# Side-chain swaps in a minibinder against a Rap1a domain protein

The target was the Rap1a immunity protein domain-containing protein from a Rhodospirillaceae bacterium.

Target sequence: MKNLLFLLLIFLQFTNSAIASHMDKELFLEITKTGDSRKQKFLGIYLRGLLHGLESANISLLKNEGRELYCNPHTAALSTAWLEENLLDYIVKYPTIPNSISIGILSYYVLTEKFPCPKTADF

Starting minibinder sequence: SEEAEQEVVRADDEIFDGNQTNNPAAVERLSRALRHLREVSPSEDANILIEGLGFFAKVSLRALQ

All structures and outcomes here were computed, and none was measured in an experiment.

## Round 1: Leu49 to Ile

Leu49, on the binder's third helix, rested against the target's Phe42 and Ile45. Swapping it for Ile was predicted to be deleterious, and the starting design remained the current lead. The variant could not be placed reliably on the target. Ile matches Leu in size but branches closer to the backbone, so the loss probably came from shape or from a lower preference for helices.

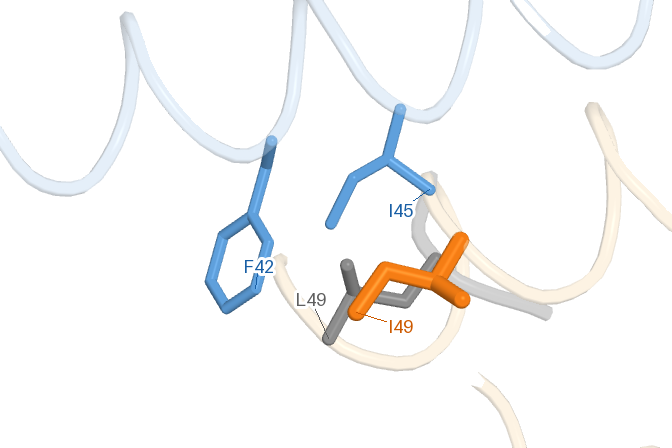
Binder Leu49 to Ile, with the old side chain in gray, the new one in orange, and target Phe42 and Ile45 in blue. Dashes in these pictures mark polar contacts in a single prediction; the text counts only contacts that most of the models share.

## Round 2: Val59 to Gln

Farther along the third helix, binder Val59 only grazed the target's Ser56. Its replacement by Gln was predicted to be strongly beneficial, and the variant became the current lead.

Gln59 lay against target Gly53. Binder Phe56 also gained contact with that glycine, and binder Asp13 formed a salt bridge with target Arg48. Glycine leaves a helix's backbone exposed, and a long, flexible Gln may have settled onto that surface more easily than a short, branched Val.

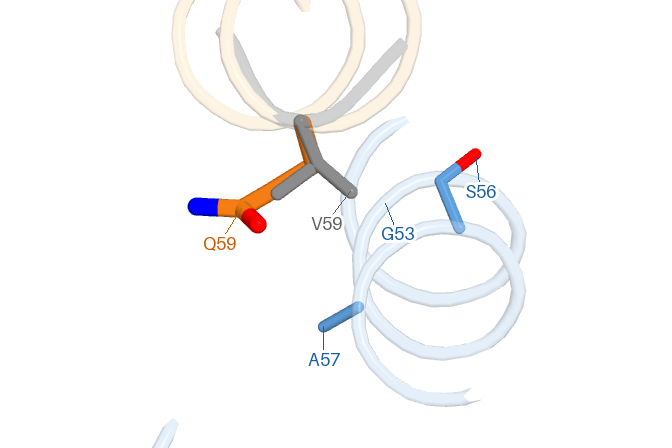
Binder Val59 to Gln near target Gly53, Ser56 and Ala57, with the old binder superimposed on the new pose.

## Round 3: Leu49 to Phe

With Gln59 carried forward, Phe replaced binder Leu49, which still touched target Phe42 and Ile45. The swap was predicted to be strongly deleterious and was dropped. No dependable binding arrangement emerged. Although aromatic rings often pair well, this one may have been too broad and rigid for the space Leu occupied.

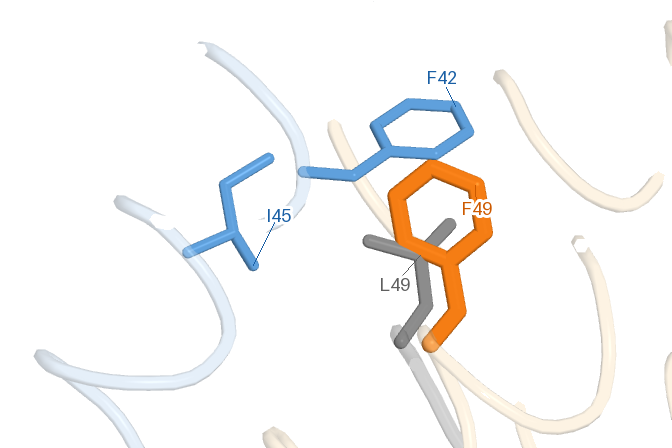
Binder Leu49 to Phe beside target Phe42 and Ile45, with the variant superimposed on the earlier design's pose.

## Round 4: Val9 to Lys

Val9, on the binder's first helix, lightly brushed target Lys41, Phe42 and Ile45. Lys at this position was predicted to be strongly deleterious, so Val stayed. The variant's placement was uncertain. A likely cause was the positive charge, introduced beside both a target lysine and a hydrophobic patch.

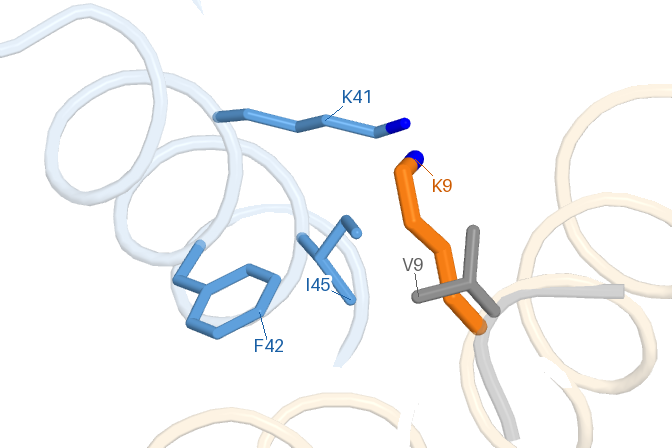
Binder Val9 to Lys near target Lys41, Phe42 and Ile45, with the variant overlaid on the earlier design's pose.

## Round 5: Phe55 to Leu

This round put Leu in place of binder Phe55, whose ring covered target Leu50, Gly53 and Leu54 from the third helix. The change was predicted to be strongly deleterious and was discarded. It gave no trustworthy model of the complex. Hydrophobicity alone seemed insufficient here, perhaps because Leu could not span the patch as a flat ring did.

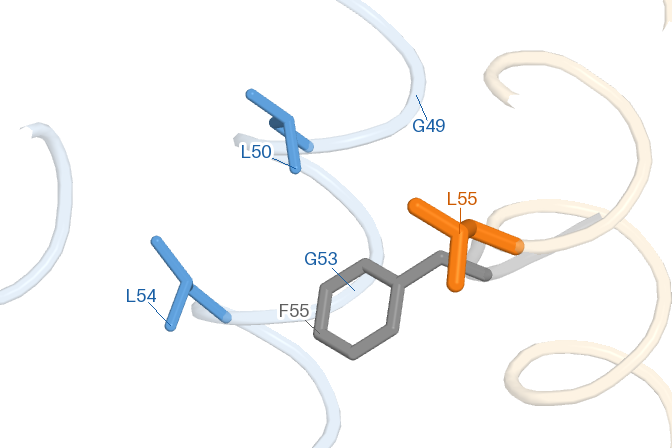
Binder Phe55 to Leu with target Gly49, Leu50, Gly53 and Leu54.

## Round 6: Glu5 to Thr

Near the start of the first helix, binder Glu5 formed a salt bridge with target Arg38. Exchanging it for Thr was predicted to be strongly deleterious, and the current lead stood. Thr5 touched target Phe42, while binder Glu2 took up the pairing with Arg38. That substitute bridge apparently did not compensate, and Thr may also have weakened the helix.

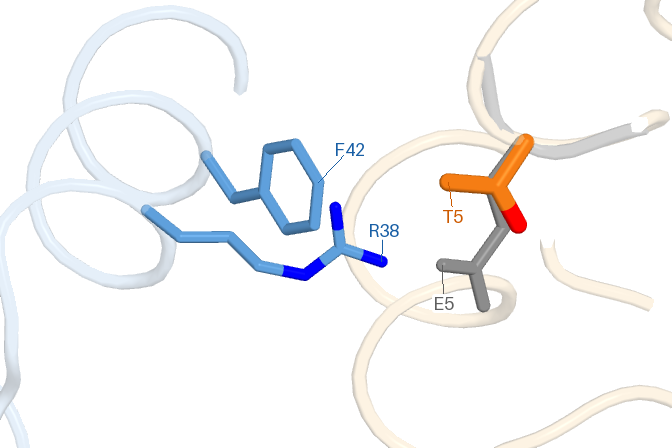
Binder Glu5 to Thr near target Arg38 and Phe42, with the old binder aligned to the new pose.

## Round 7: Asp45 to Glu

Asp45, on the binder's third helix, sat against target Arg38, Lys39 and Phe42 and formed a salt bridge with the arginine. Lengthening it to Glu was predicted to be strongly deleterious, so Asp was retained.

Glu45 contacted and paired with target Lys39 alone. Binder Asp13 also lost its bridge to target Arg48, and binder Phe56 left target Gly53. Since the charge was unchanged, the extra methylene probably carried the acid beyond the spot where it fitted.

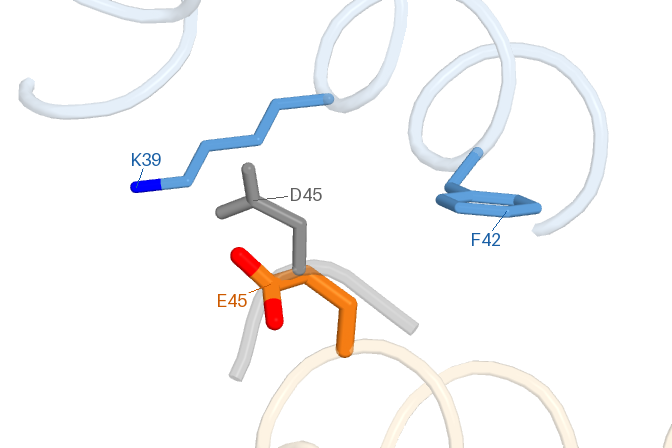
Binder Asp45 to Glu beside target Lys39 and Phe42, with the old binder overlaid on the new pose.

## Round 8: Gly52 to Phe

Binder Gly52, midway along the third helix, made only faint contact with target Tyr46, Gly49 and Leu50. Installing Phe was predicted to be strongly deleterious, and Gly remained. The binder no longer had a well-defined position on the target. The absence of a side chain likely let the helices approach closely, leaving no room for a ring.

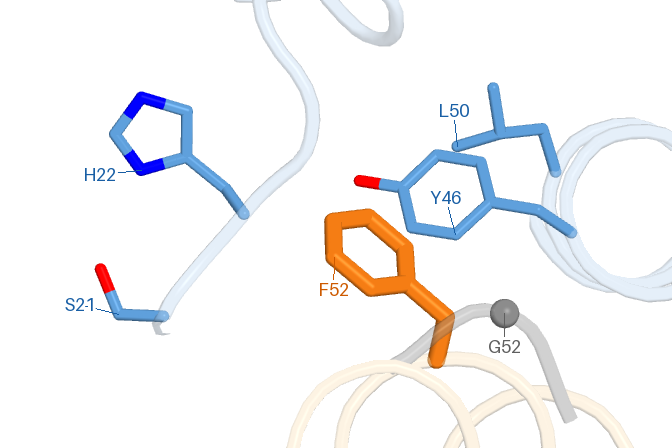
Binder Gly52 to Phe with target Ser21, His22, Tyr46 and Leu50.

## Round 9: Ile48 to Gln

Gln replaced binder Ile48, a third-helix residue nestled among target Met23, Phe42 and Tyr46. This was predicted to be strongly deleterious and was not carried forward. Gln48 kept the contact with Met23 but lost the aromatic ones, suggesting that a polar amide suited this hydrophobic cluster poorly.

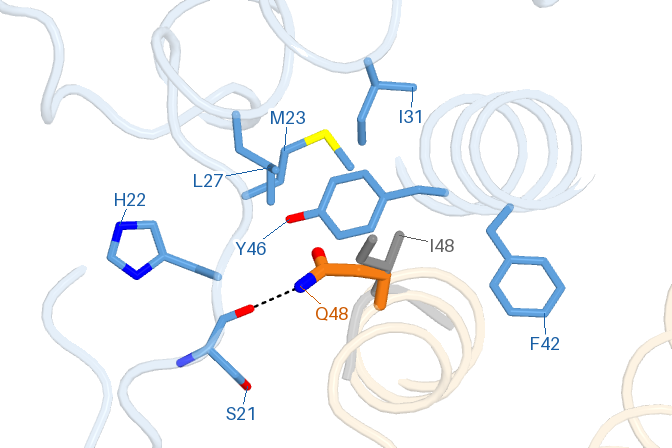
Binder Ile48 to Gln among target residues including Met23, Leu27, Phe42 and Tyr46.

## Round 10: Ser31 to Ala

Ser31, on the binder's second helix, had no consistent contact with the target. The swap to Ala was predicted to be beneficial, making this variant the current lead.

Ala31 likewise stayed clear of the target, and binder Phe56 lost its contact with target Gly53, so the contacts did not explain the gain. Ala favors helices more than Ser does and may have steadied the binder's own fold.

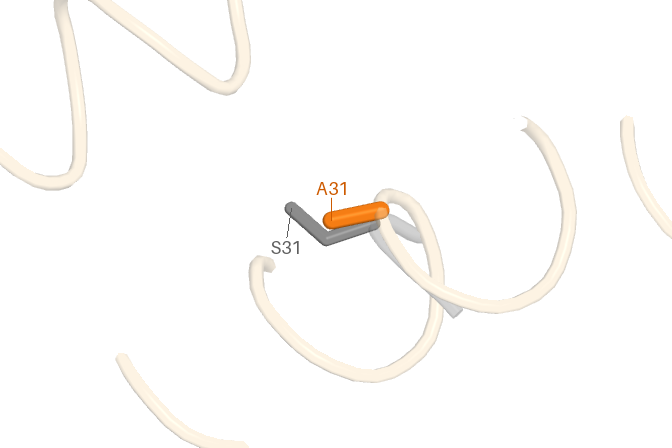
Binder Ser31 to Ala, with no target residue near enough to be drawn.

## Round 11: Leu49 to Val

In the design now carrying Ala31 and Gln59, Val replaced binder Leu49 opposite target Phe42 and Ile45. It was predicted to be strongly deleterious, and Leu was kept. The complex could not be modelled with confidence. Val branches near the backbone as Ile does but is shorter, so it may have combined an awkward shape with too little reach.

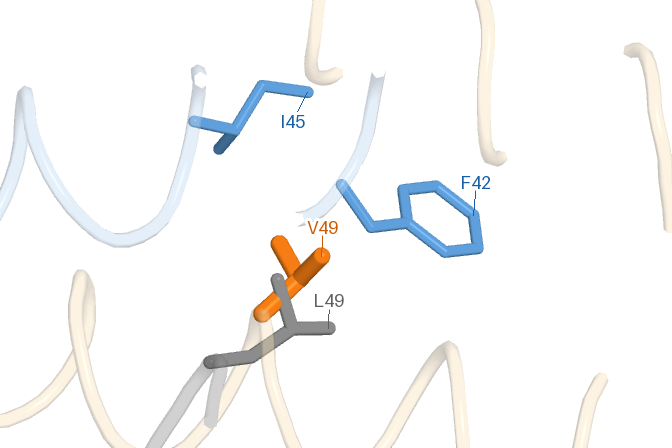
Binder Leu49 to Val beside target Phe42 and Ile45.

## Round 12: Leu49 to Tyr

Binder Leu49, in contact with target Phe42 and Ile45, was next exchanged for Tyr. The swap was predicted to be strongly deleterious, leaving the current lead unchanged. How the variant would sit on the target was unresolved. Tyr presumably posed the same steric problem as Phe, while adding a hydroxyl near a nonpolar surface.

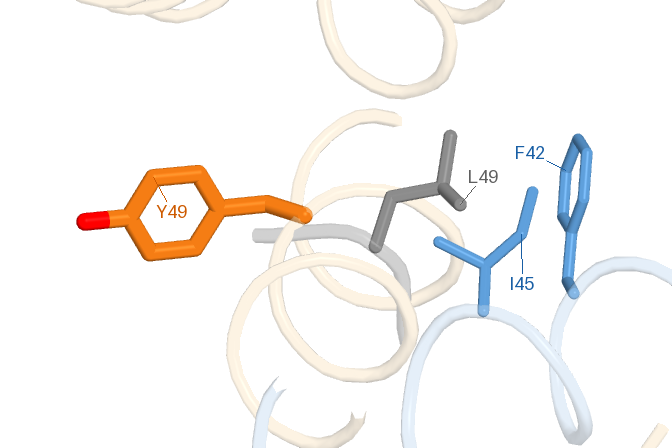
Binder Leu49 to Tyr near target Phe42 and Ile45, with the variant aligned to the earlier design's pose.

## Round 13: Gln59 to Tyr

Binder Gln59 lay against target Gly53. Putting Tyr there was predicted to be strongly deleterious, so Gln stayed. Tyr59 still touched the glycine, and the contacts alone did not account for the loss. Reaching that surface was evidently not enough, and the slimmer, more flexible Gln may simply have fitted it better.

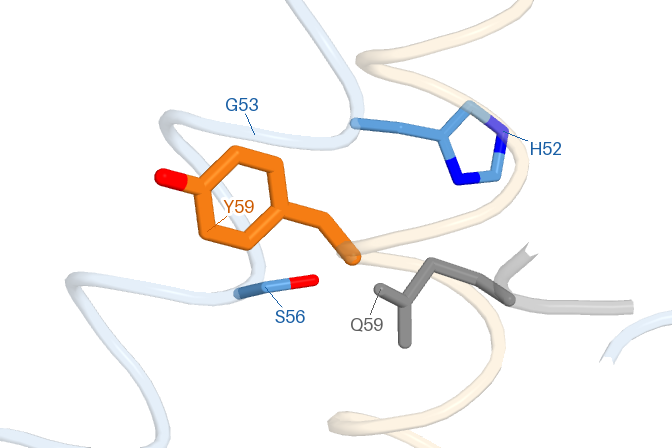
Binder Gln59 to Tyr near target His52, Gly53 and Ser56, with the old binder superimposed on the new pose.

## Round 14: Thr21 to Glu

Thr21, in a binder loop, made glancing contact with target His52. Changing it to Glu was predicted to be strongly deleterious, and the variant was set aside. Glu21 found no lasting partner on the target, and the binder moved to a different position. Thr may have helped shape the loop, though the contacts offered no clear cause.

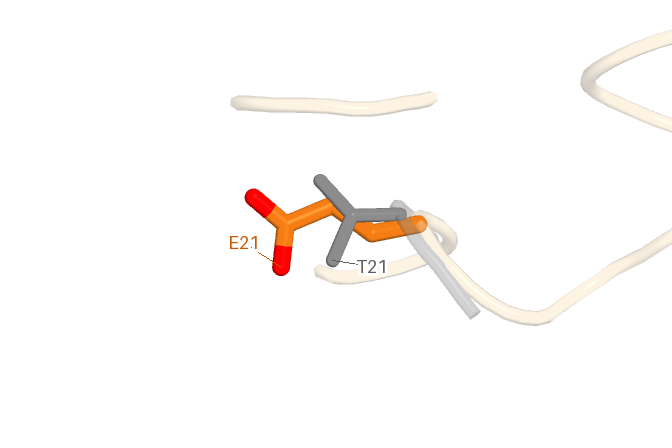
Binder Thr21 to Glu, with the old binder overlaid on the new pose and no target residue close enough to show.

## Round 15: Phe16 to Lys

Lys took the place of binder Phe16, which leaned from the first helix onto target Arg48 and His52. The swap was predicted to be strongly deleterious and was dropped. No reliable pose was found. The change removed a ring suited to lying against arginine and histidine, and probably added charge repulsion with Arg48.

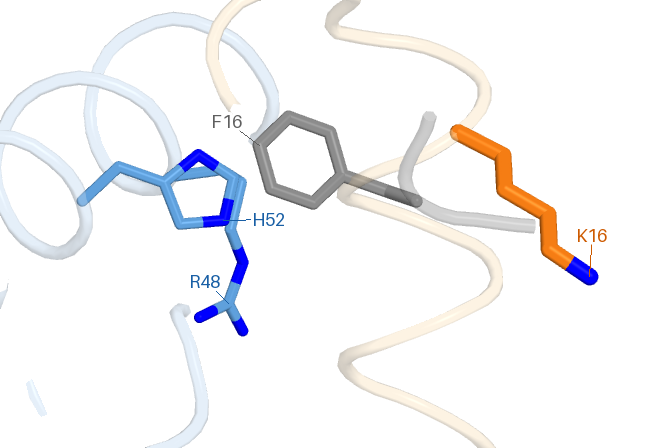
Binder Phe16 to Lys beside target Arg48 and His52.

## Round 16: Leu49 to Trp

This round substituted Trp for binder Leu49 at its contact with target Phe42 and Ile45. Trp was predicted to be strongly deleterious, and the current lead kept Leu. The variant lacked a credible placement, plausibly through crowding. With Ile, Val, Phe and Tyr also faring worse, the site appeared to select for the particular shape of Leu.

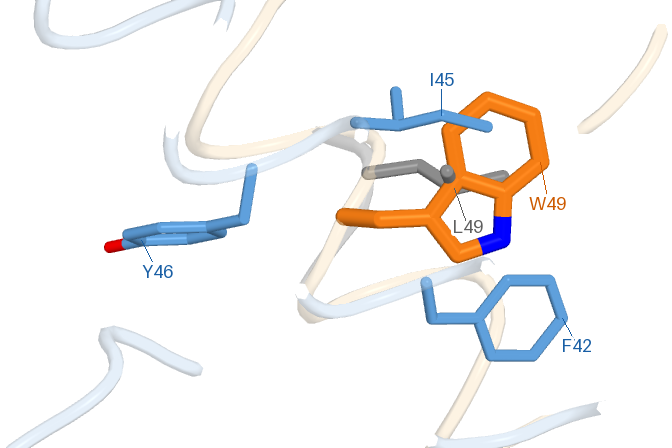
Binder Leu49 to Trp with target Phe42, Ile45 and Tyr46.

## Round 17: Ala11 to Leu

Ala11, on the binder's first helix, made no persistent contact with the target. Enlarging it to Leu was predicted to be beneficial, and Leu11 joined Ala31 and Gln59 in the current lead.

Leu11 did not engage the target either, but its helix gained contacts. Binder Glu5 now touched target Phe42, and binder Val9 and Asp12 settled against target Ile45. The larger side chain may have improved packing within the binder and so seated the first helix more snugly.

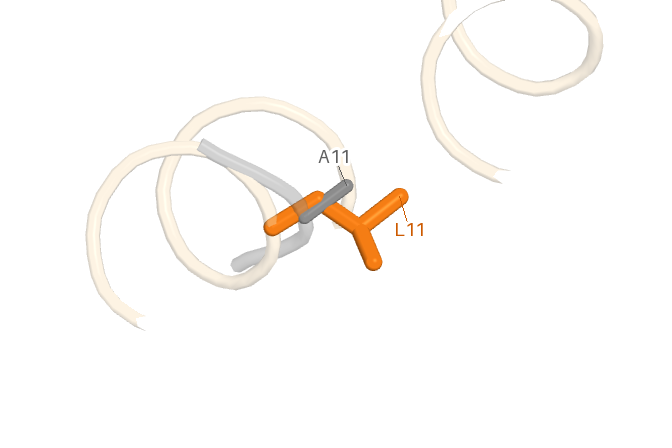
Binder Ala11 to Leu, with no target residue close enough to appear.

## Round 18: Leu53 to Ala

Binder Leu53 met target Ile45 from the third helix. Trimming it to Ala was predicted to be strongly deleterious, so Leu was retained.

Ala53 scarcely reached Ile45. Binder Val9 gained contact with target Lys41 and Phe42, and binder Asp13 paired with that lysine. Meanwhile, binder Asp17 lost a salt bridge to target Arg48, and binder Phe55 and Phe56 parted from target Leu54 and Gly49, respectively. The gap left by Leu probably let the interface rearrange into a poorer fit.

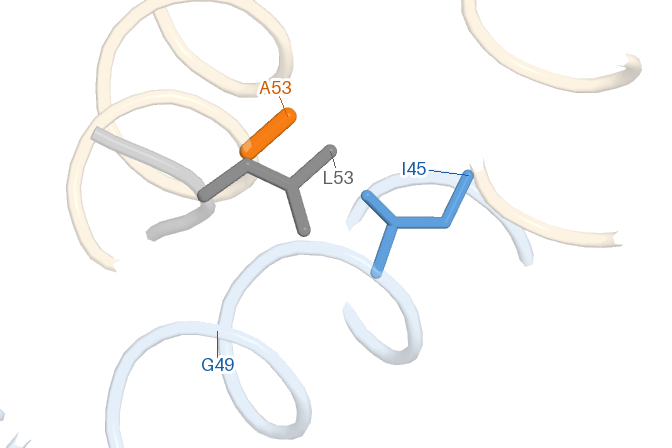
Binder Leu53 to Ala near target Ile45 and Gly49.

## The resulting design: Ala11 to Leu, Ser31 to Ala and Val59 to Gln

The best design overall came from round 17. Together, its three swaps were predicted to be strongly beneficial relative to the start, and its interface was modelled with confidence.

Final minibinder sequence: SEEAEQEVVRLDDEIFDGNQTNNPAAVERLARALRHLREVSPSEDANILIEGLGFFAKQSLRALQ

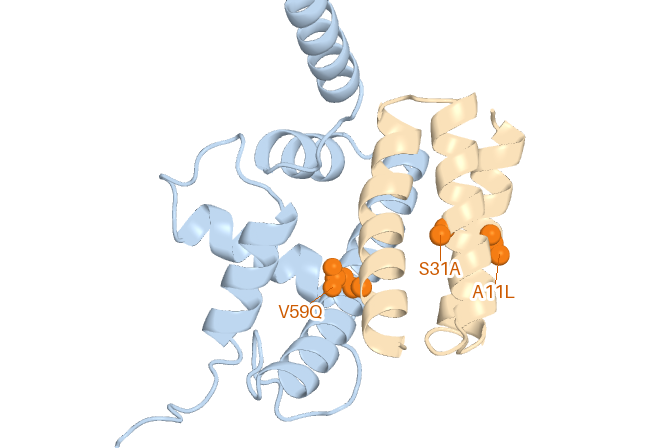
The whole final complex, with the target in pale blue, the binder in pale orange, and the changed side chains Leu11, Ala31 and Gln59 as orange spheres.

## What this target wants from a binder

The predictions favored closely fitted aliphatic side chains around the target's Phe42, Ile45 and Tyr46, supplied by binder Ile48, Leu49 and Leu53. Position 49 preferred Leu to every alternative tried, position 48 fared poorly with a polar amide, and position 53 needed more reach than Ala. Along the target's stretch from Gly49 to Leu54, the favored binder offered the rings of Phe55 and Phe56, a flexible Gln59 and no side chain at Gly52.

The target's basic residues were met by acids. In the final model, binder Glu5 and Asp45 paired with target Arg38, binder Glu44 and Asp45 with target Lys39, and binder Asp12 and Asp17 with target Arg48, which also lay against binder Phe16. Of those acids, only Glu5 and Asp45 were varied, and the result for Asp45 suggested that length mattered even when charge was kept.

The predictions argued against Lys at binder positions 9 and 16, Glu at 21, and aromatic rings at 49, 52 and 59. Light contact did not make a position free to change, as binder Val9, Thr21 and Gly52 showed. Away from the interface they favored Leu11 and Ala31, helix-friendly residues that probably supported the binder's fold.